Mutations of a minibinder against a gammaproteobacterial cytochrome c

The surface that the binder covers on this cytochrome c, from a Gammaproteobacteria bacterium, comprises an exposed strand, an adjoining helical face and the C-terminal tail. The binder, a 65-residue miniprotein, lays its third strand alongside the target's strand and reaches the helical face with the loop that follows. All structures and binding effects described here are computed, and none has been measured.

Target sequence: MRFSTTAACAAWLALIVGCARTSEPTTNAFKTSTDDIEYLMHYVLEPSAEKIWDSAGSIVTAAGEETLHPTTEEGWIAIEHAAAVISESGNLLMIPGRAAPAPDWTEYSQGLVDTGKTVLEAAKAKDPDALFETGGHLYNVCVACHQVYWREAPQRP

Starting binder sequence: QEKPKLFFQESTKTAYLLHEGELRIFNPNLTREQIEDEAEEYGPLFYLANEKEIEELKAYVKSLQ

Predicted starting complex, target first:
């Protein structure tokens, strides 16, 4: 007579492979070149905005009145480049760690995105009147933001 | 040291910024009320101007040496 005694298999294997828990810190996915908004304004936004405004409308001096719009293809392309920088800079201002905690910062930054696109369209069309109008809108967006976030200092070129 | 002077022509919605002997002509894309409020905040002196007053302003600037 045979009786099988299989009494000792697997009854006390208590090793459970635990998943490692990682506590993931909040990280900024963006590597920014500066934490200083004034640096970004001075080196990125101001040169592009000035290019647009220096190409829009007219100036009167002791020498007379001069229209500022380009007369060359290369001149119009330079405005297209400046407009693209302005538009993309709206997103640069919204990078985490740069944005002010108020919802108005996002609205003004998105306003730069939209306004830059309208300037780009005017430059592609080589339309001096559209450039005059959209360049003015860009001016308004810049001033509106500064009234909220920089009103202690006089506006500076 | 003179403060900039901003002249707004309502009929054309055109702004004229007088500063340091130069008159910059631009479109602020604003209503009269909006640009007047902006000027109060930033401190250019604000004026309304008609077409005749704008032409006089241009002639003044051209007379500067």
């Amino acid at each position: 007579m045979r009786f099988s005694t299989t009494a000792a298999c697997a009854a006390w294997l208590a090793l459970i492979v635990g998943c490692a828990r990682t506590s993931e810190p909040t990280t900024n996915a963006f590597k920014t070149s500066t934490d200083d908004i004034e640096y970004l304004m001075h080196y990125v936004l101001e040169p592009s905005a000035e290019k647009i405004w220096d190409s829009a409308g007219s100036i009167v001096t002791a020498a007379g009145e001069e229209t500022l719009h380009p007369t060359t293809e290369e001149g119009w392309i330079a405005i297209e480049h400046a407009a693209a920088v302005i538009s993309e800079s709206g997103n640069l201002l919204m990078i985490p760690g740069r944005a002010a905690p108020a919802p108005d910062w996002t609205e003004y930054s998105q306003g730069l995105v939209d306004t830059g696109k309208t300037v780009l369209e005017a430059a592609k069309a080589k339309d001096p009147d559209a450039l005059f109008e959209t360049g003015g809108h860009l001016y308004n967006v810049c001033v509106a933001c500064h009234q909220v976030y920089w009103r202690e200092a006089p506006q500076r070129p | 040291q003179e403060k900039p002077k901003l002249f707004f022509q309502e009929s054309t919605k055109t702004a004229y910024l007088l500063h340091e002997g130069e008159l910059r002509i631009f479109n602020p894309n604003l209503t009269r009320e909006q640009i007047e409020d902006e000027a109060e905040e930033y401190g250019p002196l604000f004026y309304l101007a008609n077409e005749k007053e704008i032409e006089e302003l241009k002639a003044y600037v051209k007379s500067l040496q």

Mutations always refer to the binder, and each design is made from, and compared with, the best design so far.

1. With Glu22Asn + Glu41Arg, predicted affinity stays about where it was. On the third strand, Asn22 keeps contact with the target's Ile59 but gives up Thr61. In the first helix, Glu41 only grazes the target's Gln147 and Arg151, whereas Arg41 lies against Trp150 and hydrogen-bonds to its backbone. The loss and gain may cancel, and the starting design is retained.

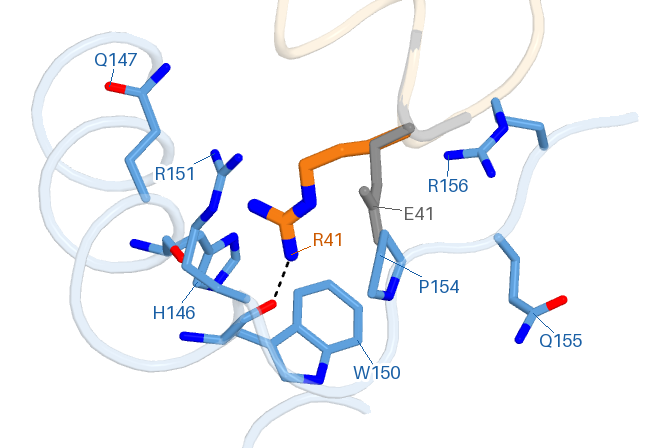
Glu41Arg near target Gln147, Trp150 and Arg151, with the old binder laid onto the new pose, the old side chain gray, the new one orange and target residues blue. In every panel, a dashed line is a polar contact in that particular model; the description keeps to bonds found in a majority of the models.

2. Our calculations indicate that Glu41Leu + Lys62Ile favors complex formation. Leu41 makes no lasting contact with the target, while Ile62, in the second helix, meets the target's Val60 and Gly64 as the lysine did. A nonpolar side chain may suit that uncharged patch better, but neither mutation can be credited separately. This becomes the best design so far.

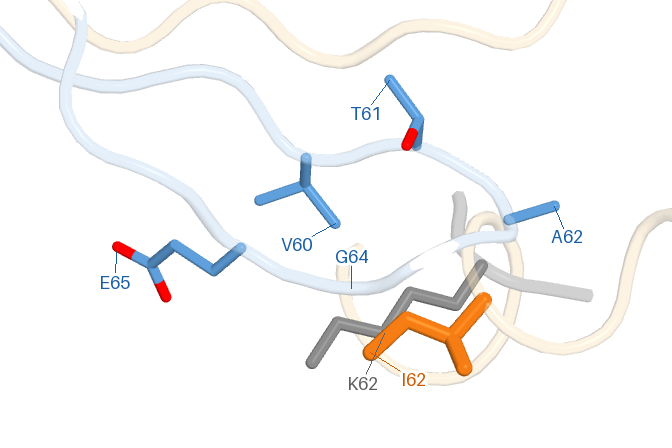
Lys62Ile beside target Val60 and Gly64.

3. Leu23Glu + Arg24Phe amounts to a large downgrade to predicted binding. Before mutation, Leu23 pairs its backbone with the target's Val60 and rests against that residue. Arg24 forms a salt bridge with the target's Asp54, hydrogen-bonds to the Trp53 backbone and touches Leu68. The mutant cannot be placed reliably on the target, plausibly because it puts a charge beside valine and removes the partner of Asp54. It is discarded.

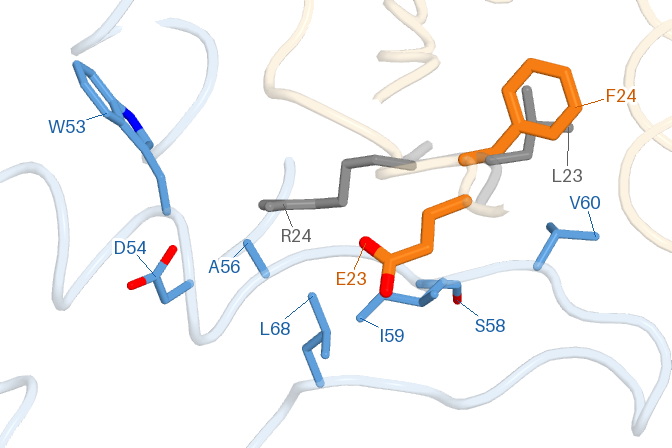
Leu23Glu + Arg24Phe with target Trp53, Asp54, Val60 and Leu68.

4. As a result of Leu23Tyr + Gln34Gly, computed affinity decreases sharply. Again no dependable binding geometry emerges. Tyrosine may be too bulky for the place beside the target's Val60. Gln34 only brushes the target's Gln147, but glycine could destabilize the binder's first helix, so either mutation may contribute. Neither is kept.

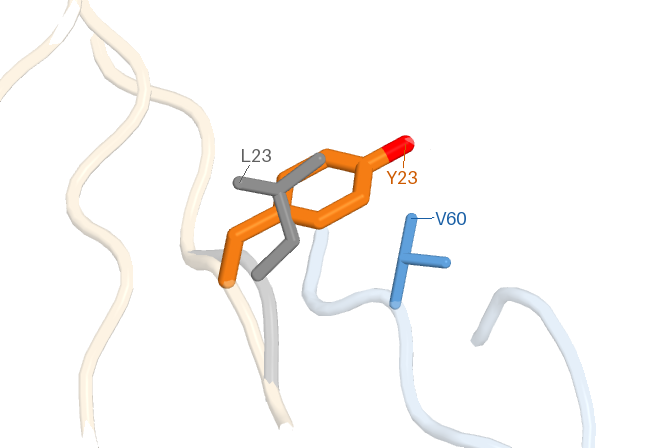
Leu23Tyr beside target Val60.

5. The binder is changed by Leu41Ile + Ile62Leu, with no net effect on predicted binding. Leu62 preserves the contacts with the target's Val60 and Gly64, and Ile41 just reaches Arg151 and Arg156. The binder's Asp37 also gains a salt bridge to Arg151, without evident benefit. These positions appear to tolerate the exchange of isomers, and Leu41 and Ile62 stay.

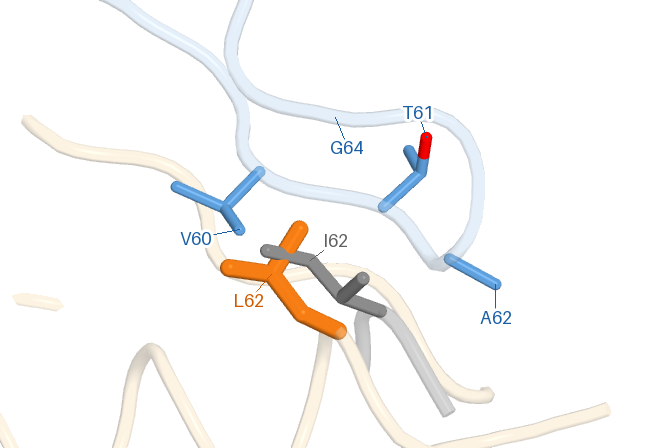
Ile62Leu beside target Val60 and Gly64.

6. Our model suggests that Phe26Met hinders recognition of the target. Phe26, on the third strand, sits against the target's Tyr139, whereas methionine makes only marginal contact with Phe132. The binder's Arg24, Asn27 and Asn29 also lose interactions with Leu68, Gly136 and Asn140, respectively. The rigid ring may help to seat this whole segment, and it is retained.

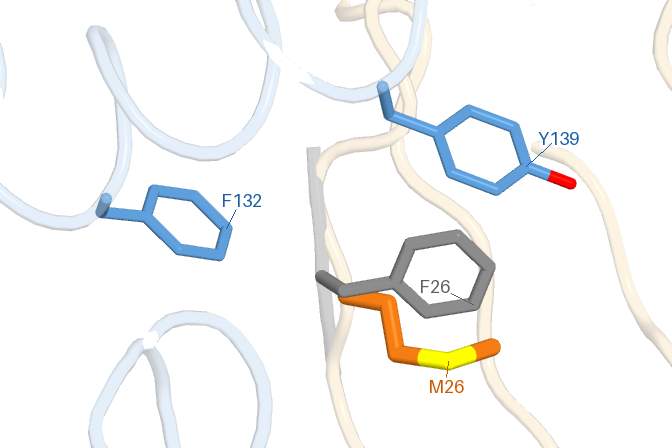
Phe26Met near target Phe132 and Tyr139.

7. With Ala15Val + Asn29Gln, modelled affinity is essentially unchanged. Position 15, on the second strand, stays off the interface. In the loop, Gln29 retains asparagine's contacts with the target's Gly136 and His137 and the backbone hydrogen bond to Asn140, against which it now also rests. The binder's Tyr42 gains Arg156, but Phe26 loses Tyr139 and Asn27 loses Gly136. The pair is not adopted.

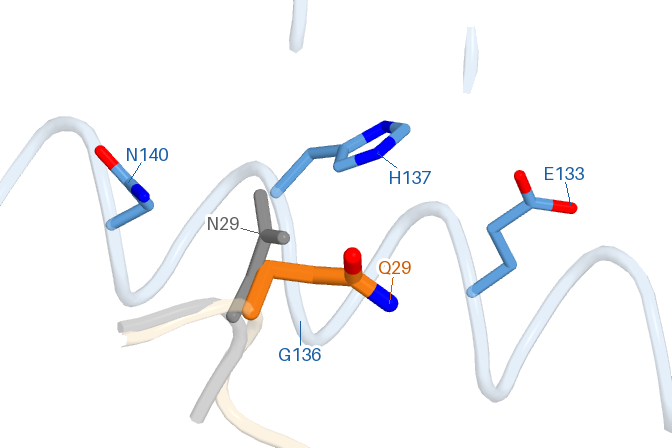
Asn29Gln with target Gly136, His137 and Asn140.

8. The calculations find Asn29Tyr roughly neutral toward complex formation. Tyrosine keeps the existing interactions and extends to the target's Glu133, while the binder's Asn27 loses Gly136. Position 29 seems permissive, perhaps because its hydrogen bond to the target's Asn140 involves the backbone and survives a change of side chain. The best design so far stands.

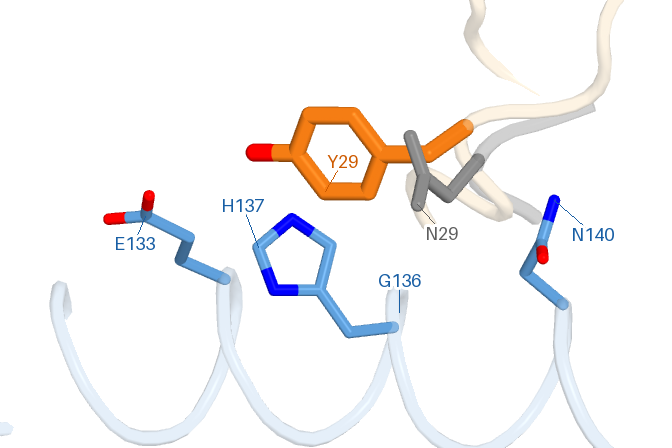
Asn29Tyr with target Glu133, Gly136, His137 and Asn140.

9. Arg24Glu + Lys58Arg represents a severe downgrade to expected binding. Glu24 loses arginine's interactions with the target's Trp53, Asp54 and Leu68, and only skims Ser58 and Ile59. In the second helix, Arg58 maintains the salt bridge to the target's Glu65 but leaves Val60. The binder's Asn29 gains a hydrogen bond to His137, while Phe26 and Asn27 lose contacts. A negative charge near Asp54 is a likely cause, although the mutations are not separated here. Both are dropped.

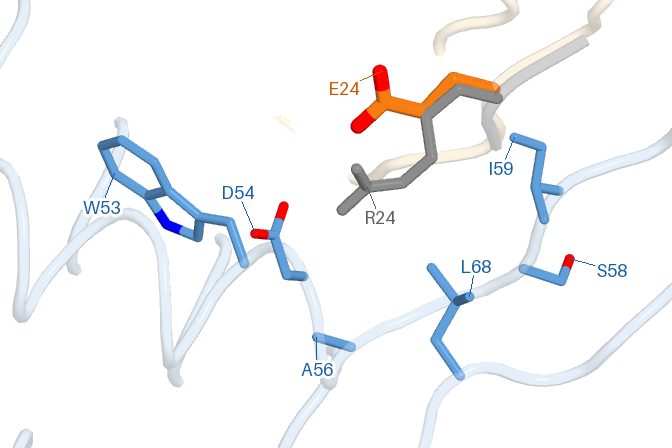
Arg24Glu with target Trp53, Asp54, Ser58, Ile59 and Leu68.

10. Following Phe26Leu, predicted affinity decreases. Like methionine, leucine misses the target's Tyr139 and scarcely reaches Phe132, and the binder's Arg24 and Asn27 again lose Leu68 and Gly136. Hydrophobicity alone seems insufficient, which suggests that the size or flatness of the ring matters. Phe26 remains.

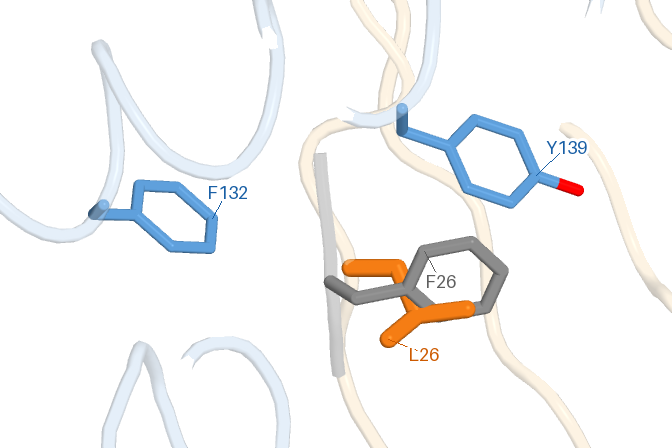
Phe26Leu near target Phe132 and Tyr139.

11. When the binder is changed by Arg24Gln, impaired binding is predicted. Glutamine has only slight contact with the target's Trp53, Ser58 and Ile59, and reproduces none of arginine's interactions. A new hydrogen bond from the binder's Asn29 to His137 does not compensate, and Asn27 loses Gly136. This single mutation implies that arginine's reach and charge are valuable in themselves, and Arg24 is kept.

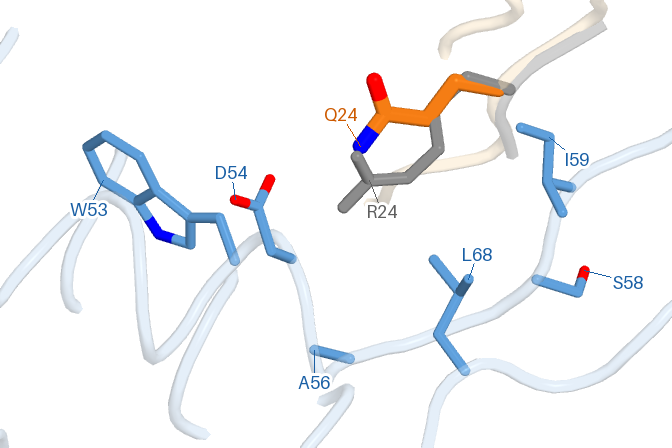
Arg24Gln with target Trp53, Asp54, Ser58 and Ile59.

12. The model suggests that Pro44Glu greatly enhances recognition of the target. Neither residue, in the loop after the first helix, contacts the target consistently in this comparison, so the contacts do not explain the result. Removing proline may relax the loop, or the acid may be attracted to the target's nearby Arg156. This is now the best design so far.

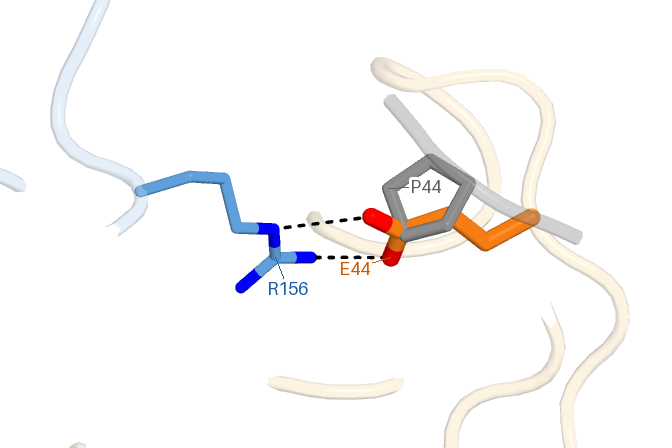
Pro44Glu near target Arg156.

13. With Ile25Pro, computed affinity falls steeply. Ile25 lies against the target's Ser58 and pairs with it backbone to backbone. Proline, which has no amide hydrogen, loses that pairing and touches Phe132 instead. The binder's Glu38 gains a hydrogen bond to Tyr139, but Arg24, Asn27 and Asn29 lose interactions with Leu68, Phe132 and Gly136, respectively. Disruption of the paired strands probably contributes, and the mutation is rejected.

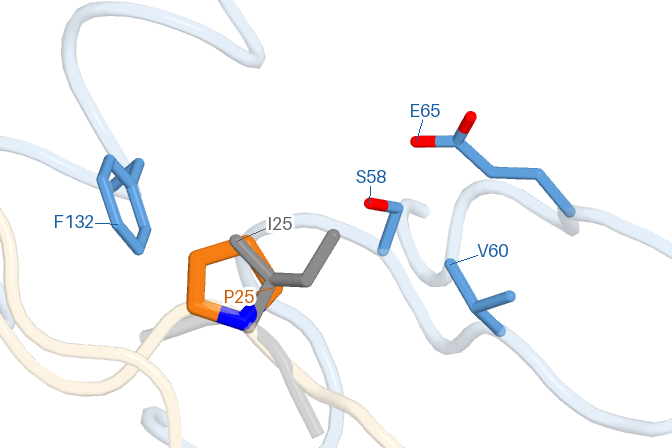
Ile25Pro near target Ser58 and Phe132.

14. Our calculations indicate that Leu23Phe strongly disfavors complex formation. Phenylalanine retains both the backbone pairing and the contact with the target's Val60, so its own contacts offer little explanation. Elsewhere, the binder's Glu22 loses Thr61 and Phe26 loses Tyr139, while Arg24 gains Ile59 and Tyr42 gains Ala153 and Pro154. The ring may displace the binder, consistent with a site fitted to leucine, which stays.

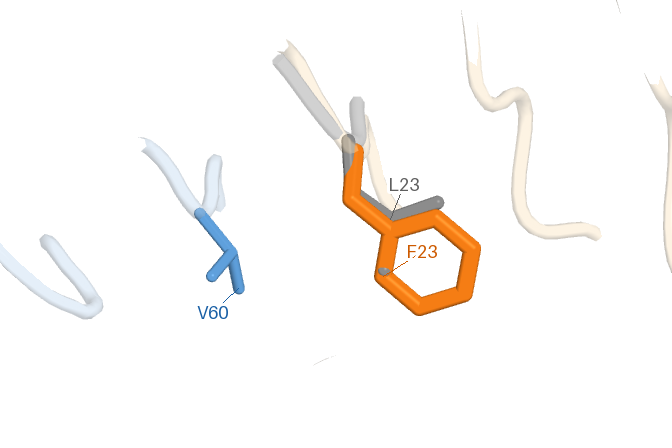
Leu23Phe beside target Val60.

15. Ile25Leu + Asn29Tyr is a major downgrade to modelled binding. Leu25 keeps the backbone pairing with the target's Ser58, but its side chain shifts to Phe132, while Tyr29 again adds Glu133. The binder's Arg24, Asn27 and Leu30 lose interactions with Leu68, Phe132 and Tyr139, respectively. Because Asn29Tyr was neutral in an earlier background, Leu25 is the likelier cause. Isoleucine's β-branched shape, which favors strands and which proline also lacks, may be needed. Neither mutation is carried forward.

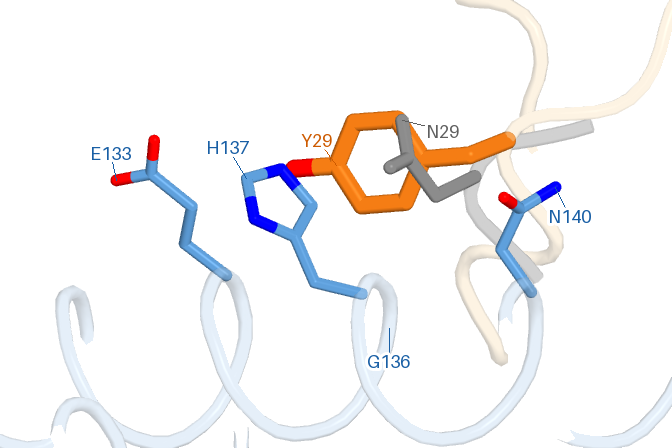
Asn29Tyr with target Glu133, Gly136, His137 and Asn140.

16. As a result of Pro28Ala, predicted affinity increases. Alanine rests against the target's Tyr139 just as proline does. The binder's Asn27 gains a hydrogen bond to the Glu133 backbone and Tyr42 gains contact with Pro154, while Asn29 loses His137. A less constrained loop may settle more closely on the helical face. The mutation is kept.

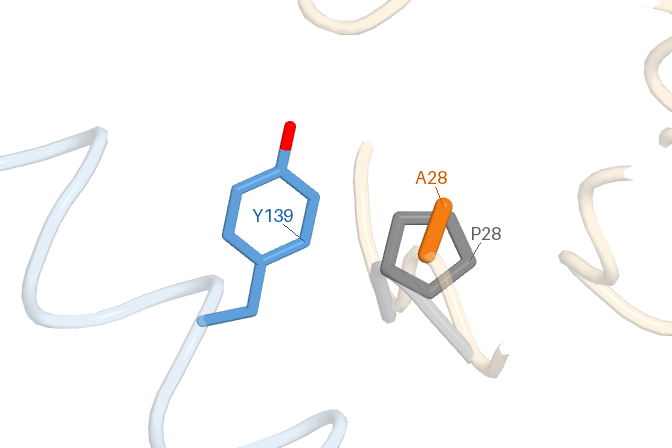
Pro28Ala beside target Tyr139.

The best design overall is design 16, which carries Pro28Ala + Glu41Leu + Pro44Glu + Lys62Ile. It is predicted to bind far better than the starting design, and its interface is modelled with confidence.

Final binder sequence: QEKPKLFFQESTKTAYLLHEGELRIFNANLTREQIEDEAELYGELFYLANEKEIEELKAYVISLQ

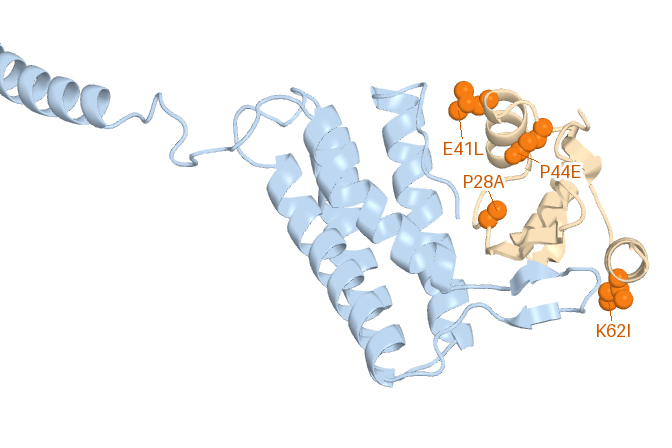
The whole final complex, with the target pale blue, the binder pale orange and side chains that differ from the start as orange spheres.

The predictions favor a binder whose third strand pairs with the target's Val60 and Ser58 through Leu23 and Ile25. Between these they favor Arg24, which in the final complex hydrogen-bonds to the target backbone at Trp53 and Ala56 and touches Leu68, although the Asp54 salt bridge is no longer seen. Position 26 does best with phenylalanine, which finally lies against the target's Arg156 and Pro157.

On the helical face, the binder's Asn27 bonds to the backbone of Phe132 and Glu133, while Ala28, Leu30 and Glu38 surround Tyr139. Position 29 tolerates asparagine, glutamine or tyrosine. At the target's tail, glutamate is favored at binder position 44 and forms a salt bridge with Arg156 in the final model. The second helix covers the target's Val60 with Lys58, Val61 and an aliphatic residue at 62, and Lys58 also pairs with Glu65.

The predictions argue against aromatic or acidic residues at binder position 23, loss of arginine at 24, proline or probably leucine at 25, and methionine or leucine at 26. They also favor replacing the loop prolines at 28 and 44.